Nanobody design against a DUF4158 domain-containing protein

The binder, a nanobody, covered a mostly loop-built surface of the DUF4158 domain-containing protein, where aromatic and aliphatic side chains lay beside a few charged ones. Every structure and outcome described here was computed rather than measured. Residues are numbered sequentially along each chain, without an antibody numbering scheme.

Target sequence: MRRTPTISPLKPDQRSFLRRLNQVDGEYLMATGLRDKLAACALVQIGYARRHPVFPHHFVIAAAGEYYLDRIMRAD

Starting nanobody, the first lead: QVQLQESGGGLVQAGGSLRLSCAASGSTSSKISRGWYRQAPGKQREFVAISIGGLIKIAGSVKGRFTISRDNAKNTVYLQMNSLEPEDTAVYYCNVIRGLTQYWGQGTQVTVSA

Co-folded model of the target and the binder:
């Protein structure tokens, strides 16, 4: 018997920024403004994004973040 | 699979100038991070300069003397080194960051004689 893993919902700002990271096809995106910076930091904490090693406001999507978006698009 | 080739190193007298080049094979996106690190004998590899999408960061120890630029059409990043000092003697490594992966060149020796 298989249980489907539950995925905790992201806040709207976090999901919006994650979608933008996904749209740049694995390249870095700069977080501009406080709203995006807070969203990006939260995404890094849960492993959905990774911070550039030198530029603190540039982020790239991680595999777990891609998986989350795939899951919510199917449910939507 | 990015392959990097550095060039432009060599021996130069203190006060002189060198320009290092690093040509990359593969994707030419302006959103790829390109930069330079260096390692002197017996020391840890240290950051020198890096560029992504028009942003530049240069290490404080070389600020005002070194500049970084890129030619996206040639897939090449440059490090212009002016007012060289013996303390700049090191192997200089090209660095590319593409997504989650870093790529490194084999390095080019820069030796600055007093």
């Amino acid at each position: 018997m298989r249980r489907t893993p539950t995925i905790s919902p992201l806040k709207p700002d976090q999901r919006s920024f994650l979608r933008r990271l996904n749209q740049v096809d694995g390249e870095y995106l700069m977080a501009t403004g406080l709203r995006d910076k807070l969203a990006a930091c939260a995404l890094v904490q849960i492993g959905y994004a990774r911070r550039h090693p030198v530029f603190p406001h540039h982020f790239v999507i991680a595999a777990a973040g891609e998986y989350y978006l795939d899951r919510i698009m199917r449910a939507d | 699979q990015v392959q990097l080739q550095e060039s432009g190193g060599g021996l130069v007298q203190a006060g002189g100038s060198l320009r290092l080049s690093c040509a990359a094979s593969g994707s030419t996106s302006s959103k790829i991070s390109r930069g330079w690190y260096r390692q002197a004998p017996g020391k840890q590899r240290e950051f020198v300069a890096i560029s992504i999408g028009g942003l530049i960061k240069i290490a404080g120890s070389v600020k005002g003397r070194f500049t970084i630029s890129r030619d996206n059409a040639k897939n090449t990043v440059y490090l212009q080194m002016n007012s060289l000092e013996p303390e700049d003697t090191a192997v200089y490594y090209c660095n590319v960051i593409r997504g989650l992966t870093q790529y490194w060149g084999q390095g080019t020796q820069v030796t600055v004689s007093a």

1. The first round made the substitution Leu100Thr in CDR3, where leucine rested against the target's Arg50 and Val60. Predicted binding was unchanged. Threonine contacted Arg50 and Ala62 and formed a backbone hydrogen bond to Arg50, while the binder's Gly99 gained one to the target's Gly26. These bonds may have offset the smaller hydrophobic surface. The starting design remained the current lead.

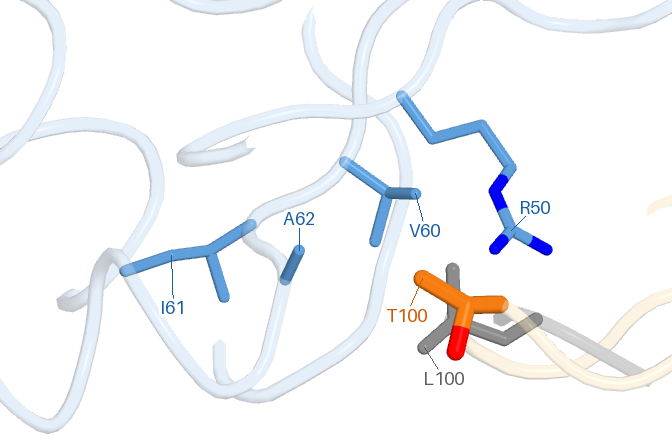
Leu100Thr near the target's Arg50, Val60, Ile61 and Ala62, with the old side chain gray, the new one orange and target residues blue. Each close-up shows one of several predicted models, with close polar atoms joined by dashes; only those that persist from model to model count as bonds in the text.

2. Gly99Val altered a CDR3 residue whose backbone hydrogen-bonded to the target's Tyr28. The variant was expected to be a far weaker binder and was dropped. It could not be placed reliably on the target. Valine branches right beside the backbone, so it may have hindered the loop shape needed for that bond.

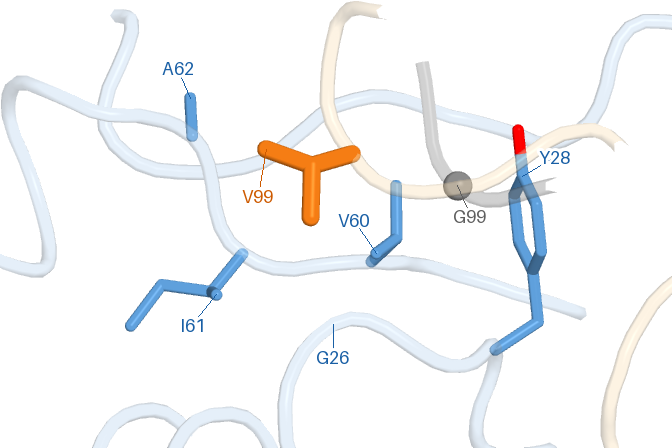
Gly99Val with the target's Gly26, Tyr28, Val60, Ile61 and Ala62.

3. Ile52Phe/Ile97Val/Leu100Ile changed three hydrophobic residues. Ile52 in CDR2 touched the target's Tyr28, Phe55 and His58; in CDR3, Ile97 touched Tyr28 and Pro53, and Leu100 touched Arg50 and Val60. The combination outperformed the starting design in silico and became the current lead. Phe52 kept the old partners and added the target's His52, against which the binder's Ser33 now only hydrogen-bonded. Val97 retained its contacts, and Ile100 gave up Val60 but gained a backbone hydrogen bond to Arg50. A phenyl ring plausibly suited this aromatic cluster, though no substitution could be credited alone.

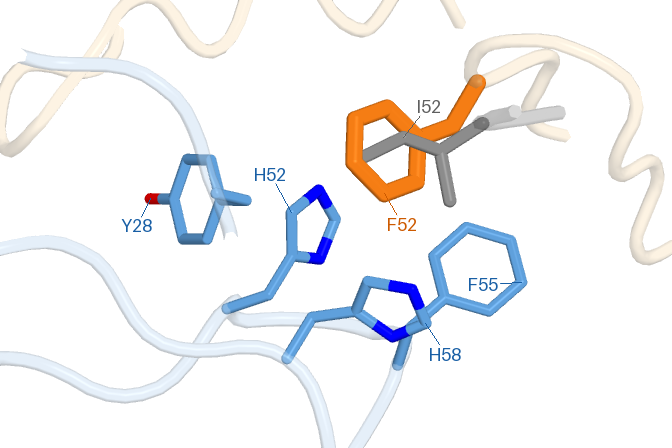
Ile52Phe among the target's Tyr28, His52, Phe55 and His58.

4. Next came Ser33Thr/Leu55Ile/Lys57Thr. Ser33 in CDR1 hydrogen-bonded to the target's His52. In CDR2, Leu55 leaned on the target's Phe55, and Lys57 lay along Val54 and Phe55, hydrogen-bonding to the Val54 backbone. The set was predicted to be severely damaging and was discarded. No dependable binding arrangement emerged. All three new side chains branch near the backbone and might have crowded the interface, but their effects could not be separated.

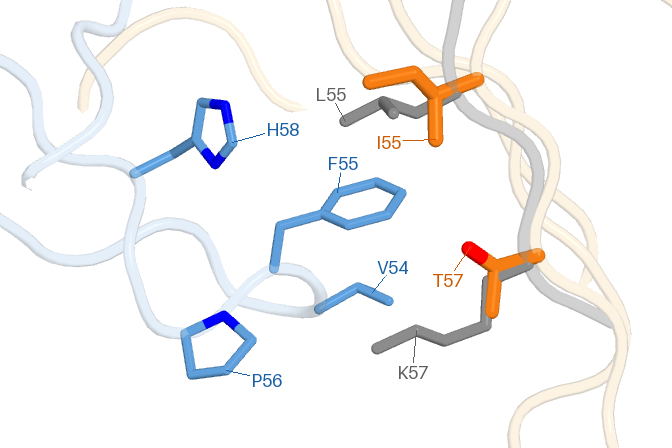
Lys57Thr and Leu55Ile laid onto the earlier design's pose, with the target's Val54, Phe55, Pro56 and His58.

5. Ile50Val shortened a CDR2 side chain that sat against the target's Val54 and Phe55. It was predicted to be tolerated, without displacing the current lead. Valine reached the same partners, and the binder's Ser33 again nestled against the target's His52. The methyl group that was removed apparently contributed little.

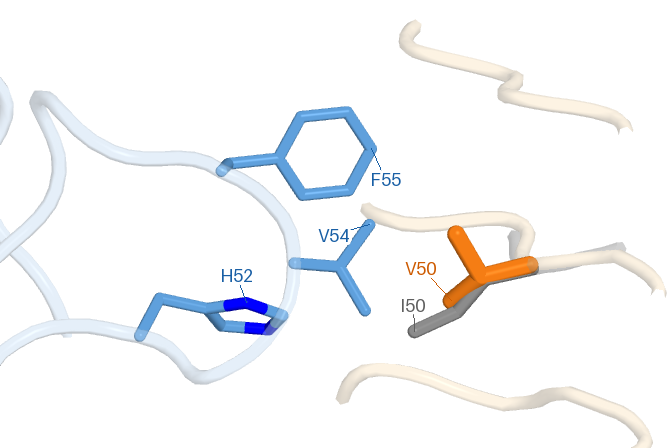
Ile50Val beside the target's His52, Val54 and Phe55.

6. Ile32Asp put a negative charge at a CDR1 position with no persistent target contact. Predicted binding improved, and the variant became the current lead. Aspartate made no lasting contact either, and the backbone hydrogen bond from the binder's Ile100 to the target's Arg50 disappeared. The contacts did not explain the gain; an indirect effect on the shape of CDR1 was one possibility.

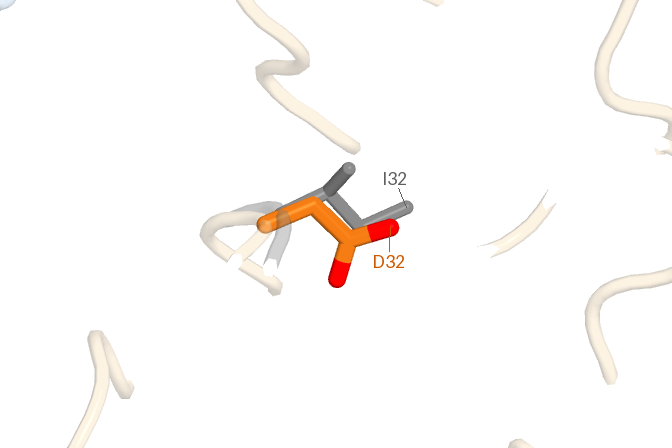
Ile32Asp, with no target residue close enough to be drawn.

7. This round combined Thr28Ile/Lys57Ala/Gly99Arg. Thr28 in CDR1 had no stable target partner, Lys57 engaged the target's Val54 and Phe55, and Gly99 made its backbone bond to Tyr28. The variant underperformed the current lead in silico and was set aside. Ile28 stayed out of contact, and Ala57 touched only Phe55. Arg99 kept the Tyr28 bond, lay against Gly26 and hydrogen-bonded to the backbone of Asp25. Position 99 could therefore hold a long side chain, but the source of the decline was unresolved.

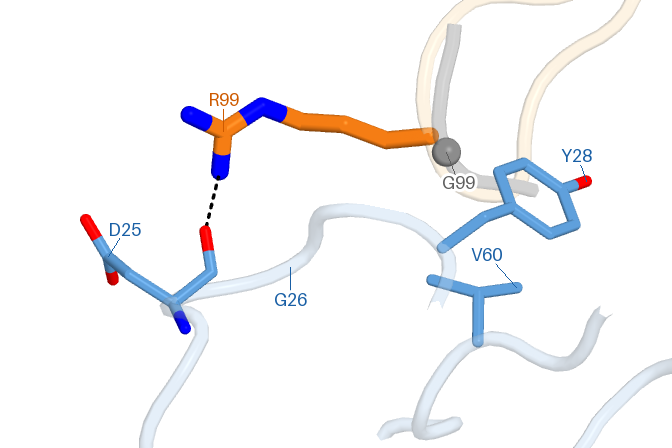
Gly99Arg with the target's Asp25, Gly26, Tyr28 and Val60.

8. Arg34Met removed a positive charge from a CDR1 residue that did not consistently meet the target. The change was computed to be neutral and was not kept. Methionine also stayed clear of the target, which suggested that the interface had little use for this charge.

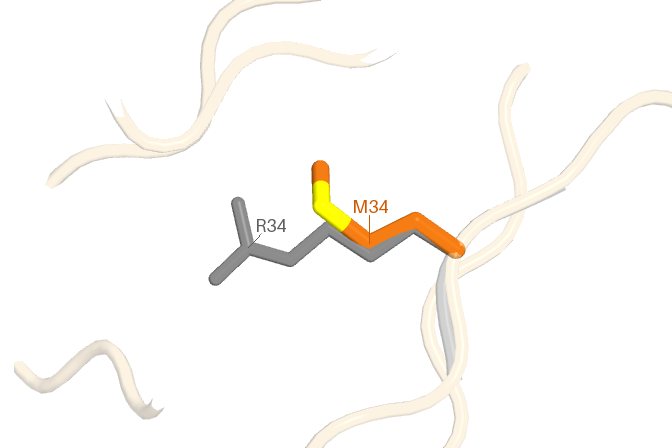
Arg34Met, with no target residue near enough to appear.

9. Ile100Tyr placed an aromatic ring where isoleucine contacted the target's Arg50. Predicted binding was reduced, so isoleucine stayed. Tyrosine touched Arg50 and Ala62 and restored the backbone hydrogen bond to Arg50. Threonine had made the same contacts in round 1 without penalty, so the contacts alone did not account for the loss, and the ring's bulk may have been responsible.

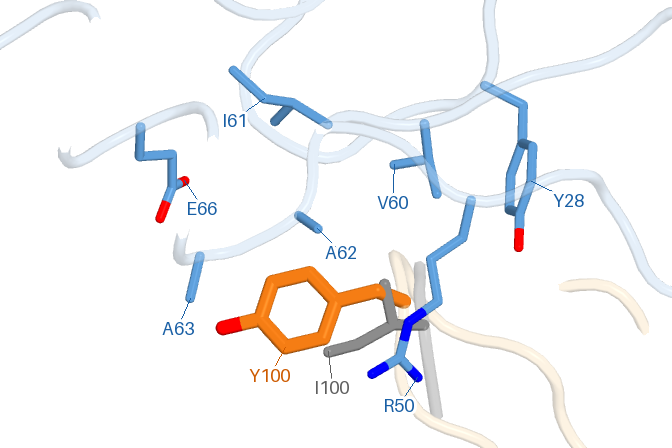
Ile100Tyr near the target's Tyr28, Arg50, Val60, Ile61, Ala62 and Glu66.

10. Phe52Arg replaced the ring seated among the target's Tyr28, His52, Phe55 and His58. This was computed to be highly unfavorable, and the current lead stood. Arginine hydrogen-bonded to His58 and the Tyr28 backbone and still touched Phe55, while the binder's Gln102 settled against the target's Pro53. The close packing with the other rings was gone, however. Hydrogen bonds probably could not repay that loss and the cost of partly burying a charge.

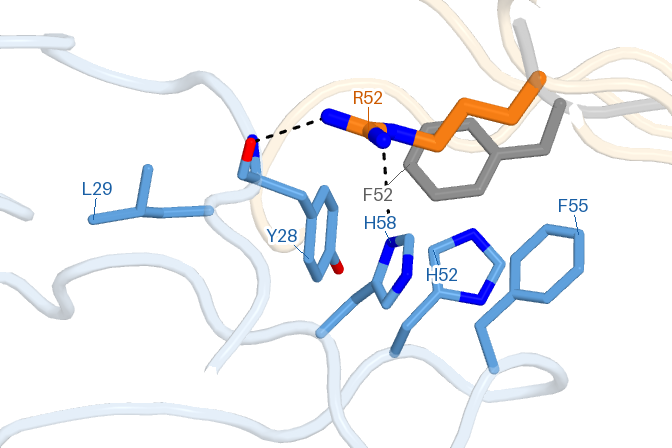
Phe52Arg with the target's Tyr28, Leu29, His52, Phe55 and His58.

11. Lys57Ala was tried alone, truncating the side chain that lay across the target's Val54 and Phe55 and bonded to the Val54 backbone. Predicted binding was essentially unchanged, and lysine was retained. Alanine kept only the Phe55 contact, so the link to Val54 appeared dispensable. The decline in round 7 thus more likely involved the other substitutions or their combination.

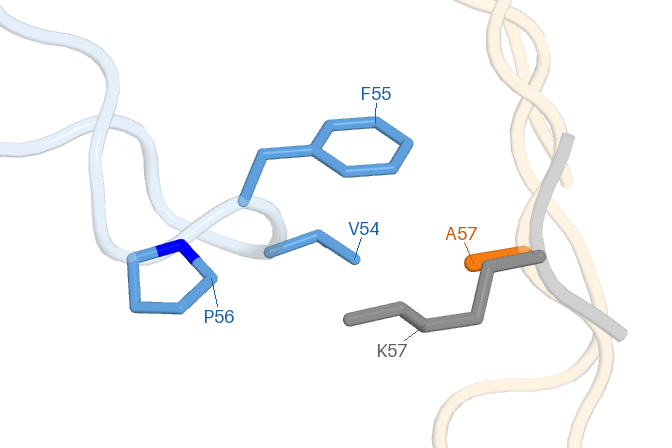
Lys57Ala beside the target's Val54, Phe55 and Pro56.

12. Gln102Trp enlarged a CDR3 residue that only grazed the target's Pro53. The variant underperformed by a wide margin in silico and was not adopted. Tryptophan did settle against Pro53, but the binder's framework residue Phe47 lost the target's Val54, and Val97 lost Tyr28. The large ring seemed to gain a peripheral contact by shifting the binder off more central ones.

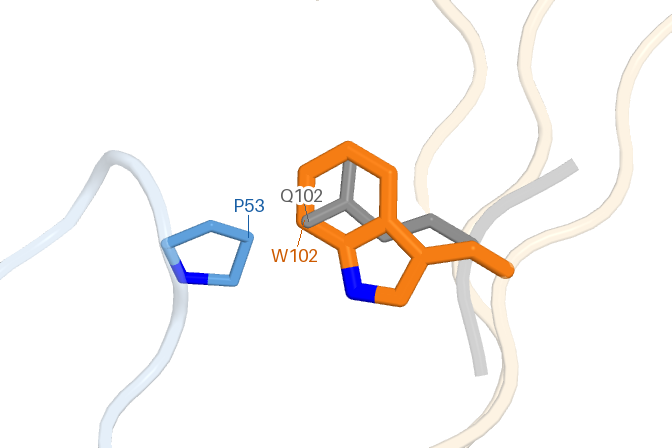
Gln102Trp next to the target's Pro53.

13. Lys57Phe/Val97Asn/Gly99Met altered the lysine on the target's Val54 and Phe55, the valine on Tyr28 and Pro53, and the glycine bonded to Tyr28. The result was expected to be a much weaker binder, leaving the current lead in place. Modelling found no trustworthy complex. A polar asparagine would plausibly suit the tyrosine and proline rings poorly, although either accompanying substitution could also have been responsible.

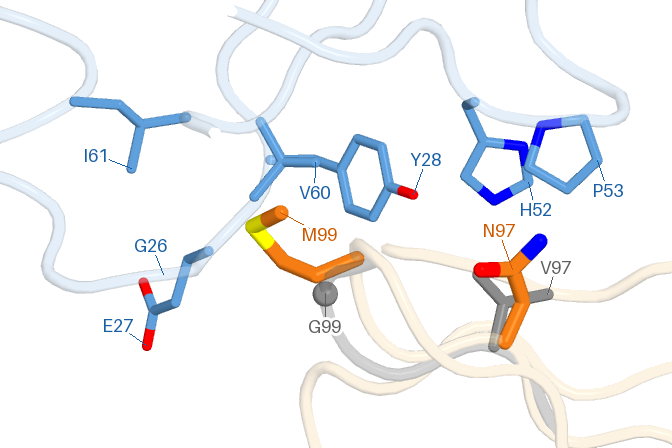
Val97Asn and Gly99Met laid onto the earlier design's pose, with the target's Gly26, Glu27, Tyr28, His52, Pro53, Val60 and Ile61.

14. Ser33Ala removed just the hydroxyl that hydrogen-bonded to the target's His52. Predicted binding was sharply reduced, and serine was kept. The variant had no well-defined position on the target. So large an effect from so small a change suggested that this bond helped fix the binder's orientation amid largely hydrophobic contacts.

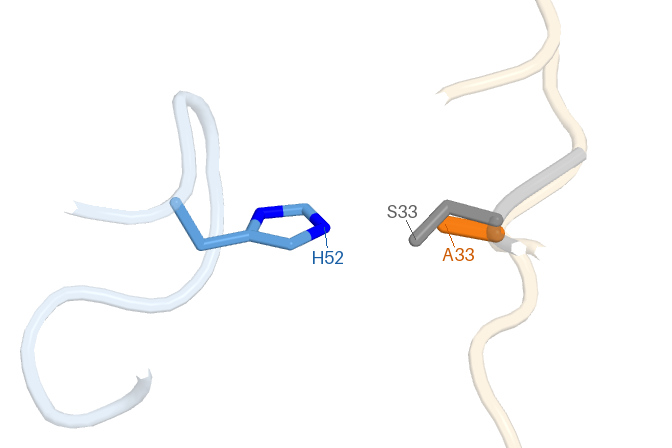
Ser33Ala facing the target's His52.

15. In Ile50Thr/Phe52Leu/Gly99Arg, the outgoing isoleucine touched the target's Val54 and Phe55, the phenylalanine filled the aromatic cluster, and the glycine bonded to Tyr28. The trio was predicted to be tolerated but did not replace the current lead. Thr50 kept both partners, Leu52 held only Phe55 and His58, and Ser33 drew against the target's His52. Arg99 preserved the Tyr28 bond, touched Gly26 and formed salt bridges with Asp25 and Glu66. Those charge pairs may have compensated for thinner packing in CDR2.

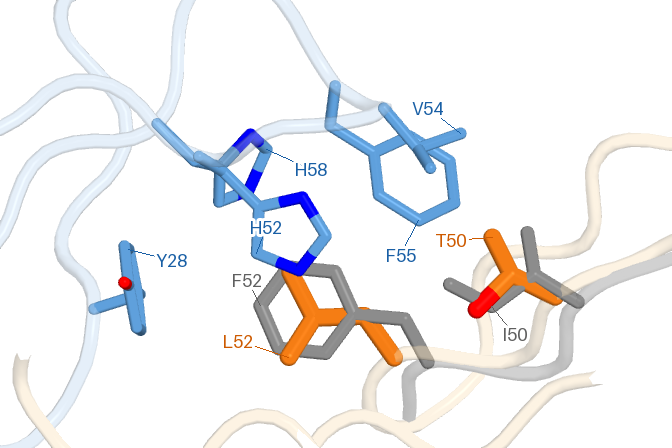
Phe52Leu and Ile50Thr with the target's Tyr28, His52, Val54, Phe55 and His58.

16. Ile50Met put a longer, unbranched side chain in place of the isoleucine on the target's Val54 and Phe55. The substitution was predicted to be advantageous, and this design became the current lead. Methionine touched the same residues, so no new partner explained the gain. Its flexibility may have allowed a closer fit than branched isoleucine, valine or threonine could achieve.

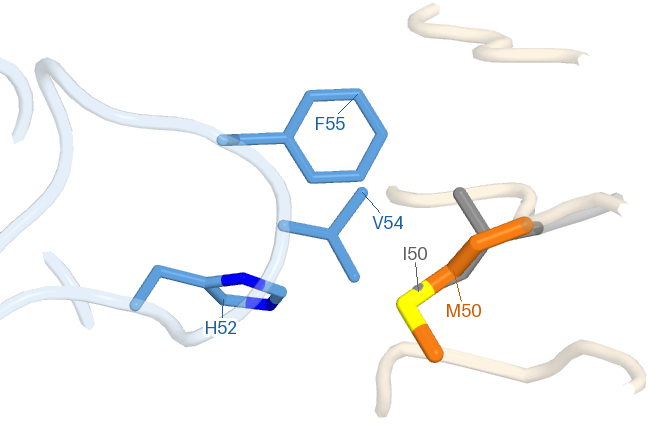
Ile50Met beside the target's His52, Val54 and Phe55.

17. Lys31Ser/Ser33Thr/Gly99Ala involved three polar interactions: the salt bridge from Lys31 in CDR1 to the target's Glu27, the Ser33 bond to His52, and the Gly99 backbone bond to Tyr28. The combination was computed to be strongly unfavorable and was abandoned. No convincing bound structure was obtained. Serine could not supply the salt bridge, and the added methyl groups may have disturbed the other bonds, but no single cause was isolated.

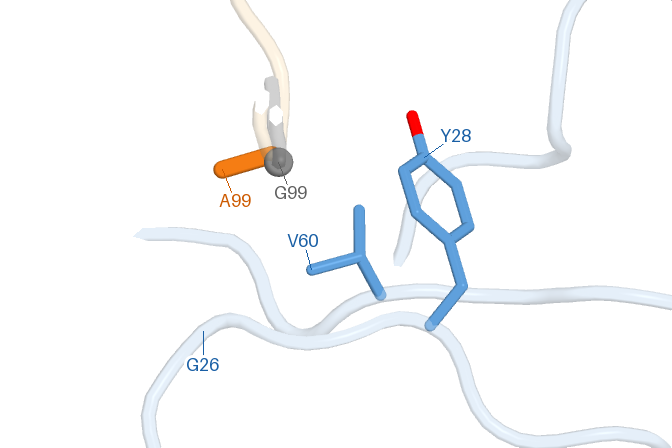
Gly99Ala near the target's Gly26, Tyr28 and Val60.

18. Ser33Thr/Phe52Leu/Val97Tyr changed the serine bonded to the target's His52, the phenylalanine in the aromatic cluster, and the valine on Tyr28 and Pro53. Predicted binding fell steeply, and the current lead was retained. Thr33 still bonded to His52 and pressed against it, but Leu52 reached only Phe55 and His58, and Tyr97 only Pro53. The binder's Ser29 and Gly99 gained hydrogen bonds to Glu27 and Gly26, respectively, while Lys31 lost its salt bridge and Lys57 its bond to Val54. Losing side-chain packing on Tyr28 from both positions 52 and 97 may have been costly, though Thr33 also remained suspect.

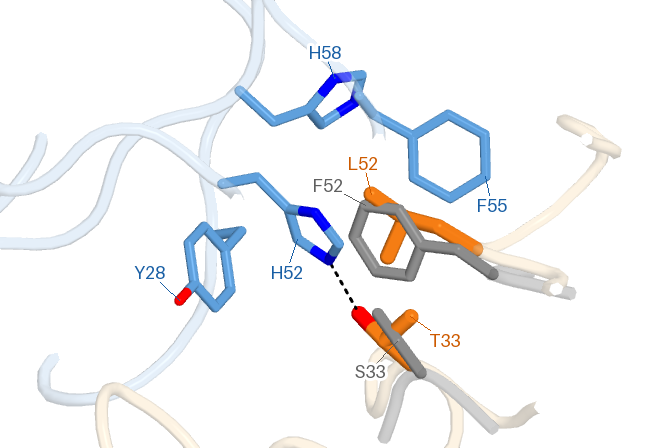
Phe52Leu and Ser33Thr with the target's Tyr28, His52, Phe55 and His58.

The best design overall came from round 16 and carried Ile32Asp/Ile50Met/Ile52Phe/Ile97Val/Leu100Ile. It far outperformed the starting nanobody in silico, although its predicted interface was only moderately confident.

Final sequence: QVQLQESGGGLVQAGGSLRLSCAASGSTSSKDSRGWYRQAPGKQREFVAMSFGGLIKIAGSVKGRFTISRDNAKNTVYLQMNSLEPEDTAVYYCNVVRGITQYWGQGTQVTVSA

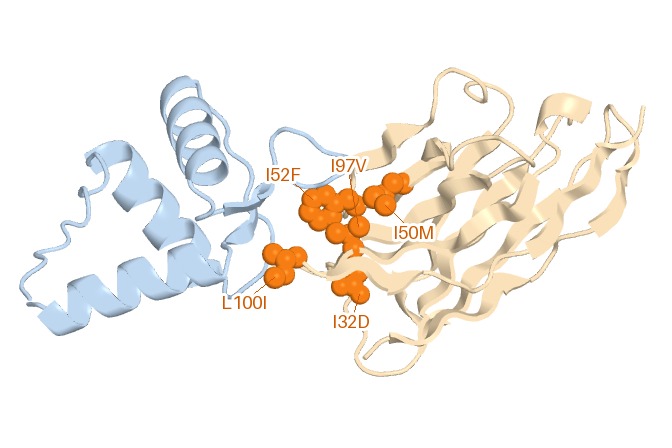
The whole final complex, with the target pale blue, the binder pale orange and side chains that differ from the start as orange spheres.

The predictions favored a binder that covered the target's Tyr28, Pro53, Val54 and Phe55 with well-fitted hydrophobic side chains: methionine at 50, phenylalanine at 52 and a compact aliphatic residue at 97, supported by Phe47 and Leu55. They also favored Ser33 as the hydrogen-bond partner of the target's His52. Alanine there was predicted to be very damaging, and threonine appeared only in combinations that fared badly. Glycine at 99 maintained the backbone bond to Tyr28, as arginine could, and position 100 suited a modestly sized residue against the target's Arg50. Lys31 paired with the target's Glu27 but was never tested alone. Asp32 helped without steady contact, whereas the long side chains of Arg34 and Lys57 were replaceable. The predictions argued against arginine at 52, valine at 99, and bulky rings at 100 or 102, even when these offered new contacts.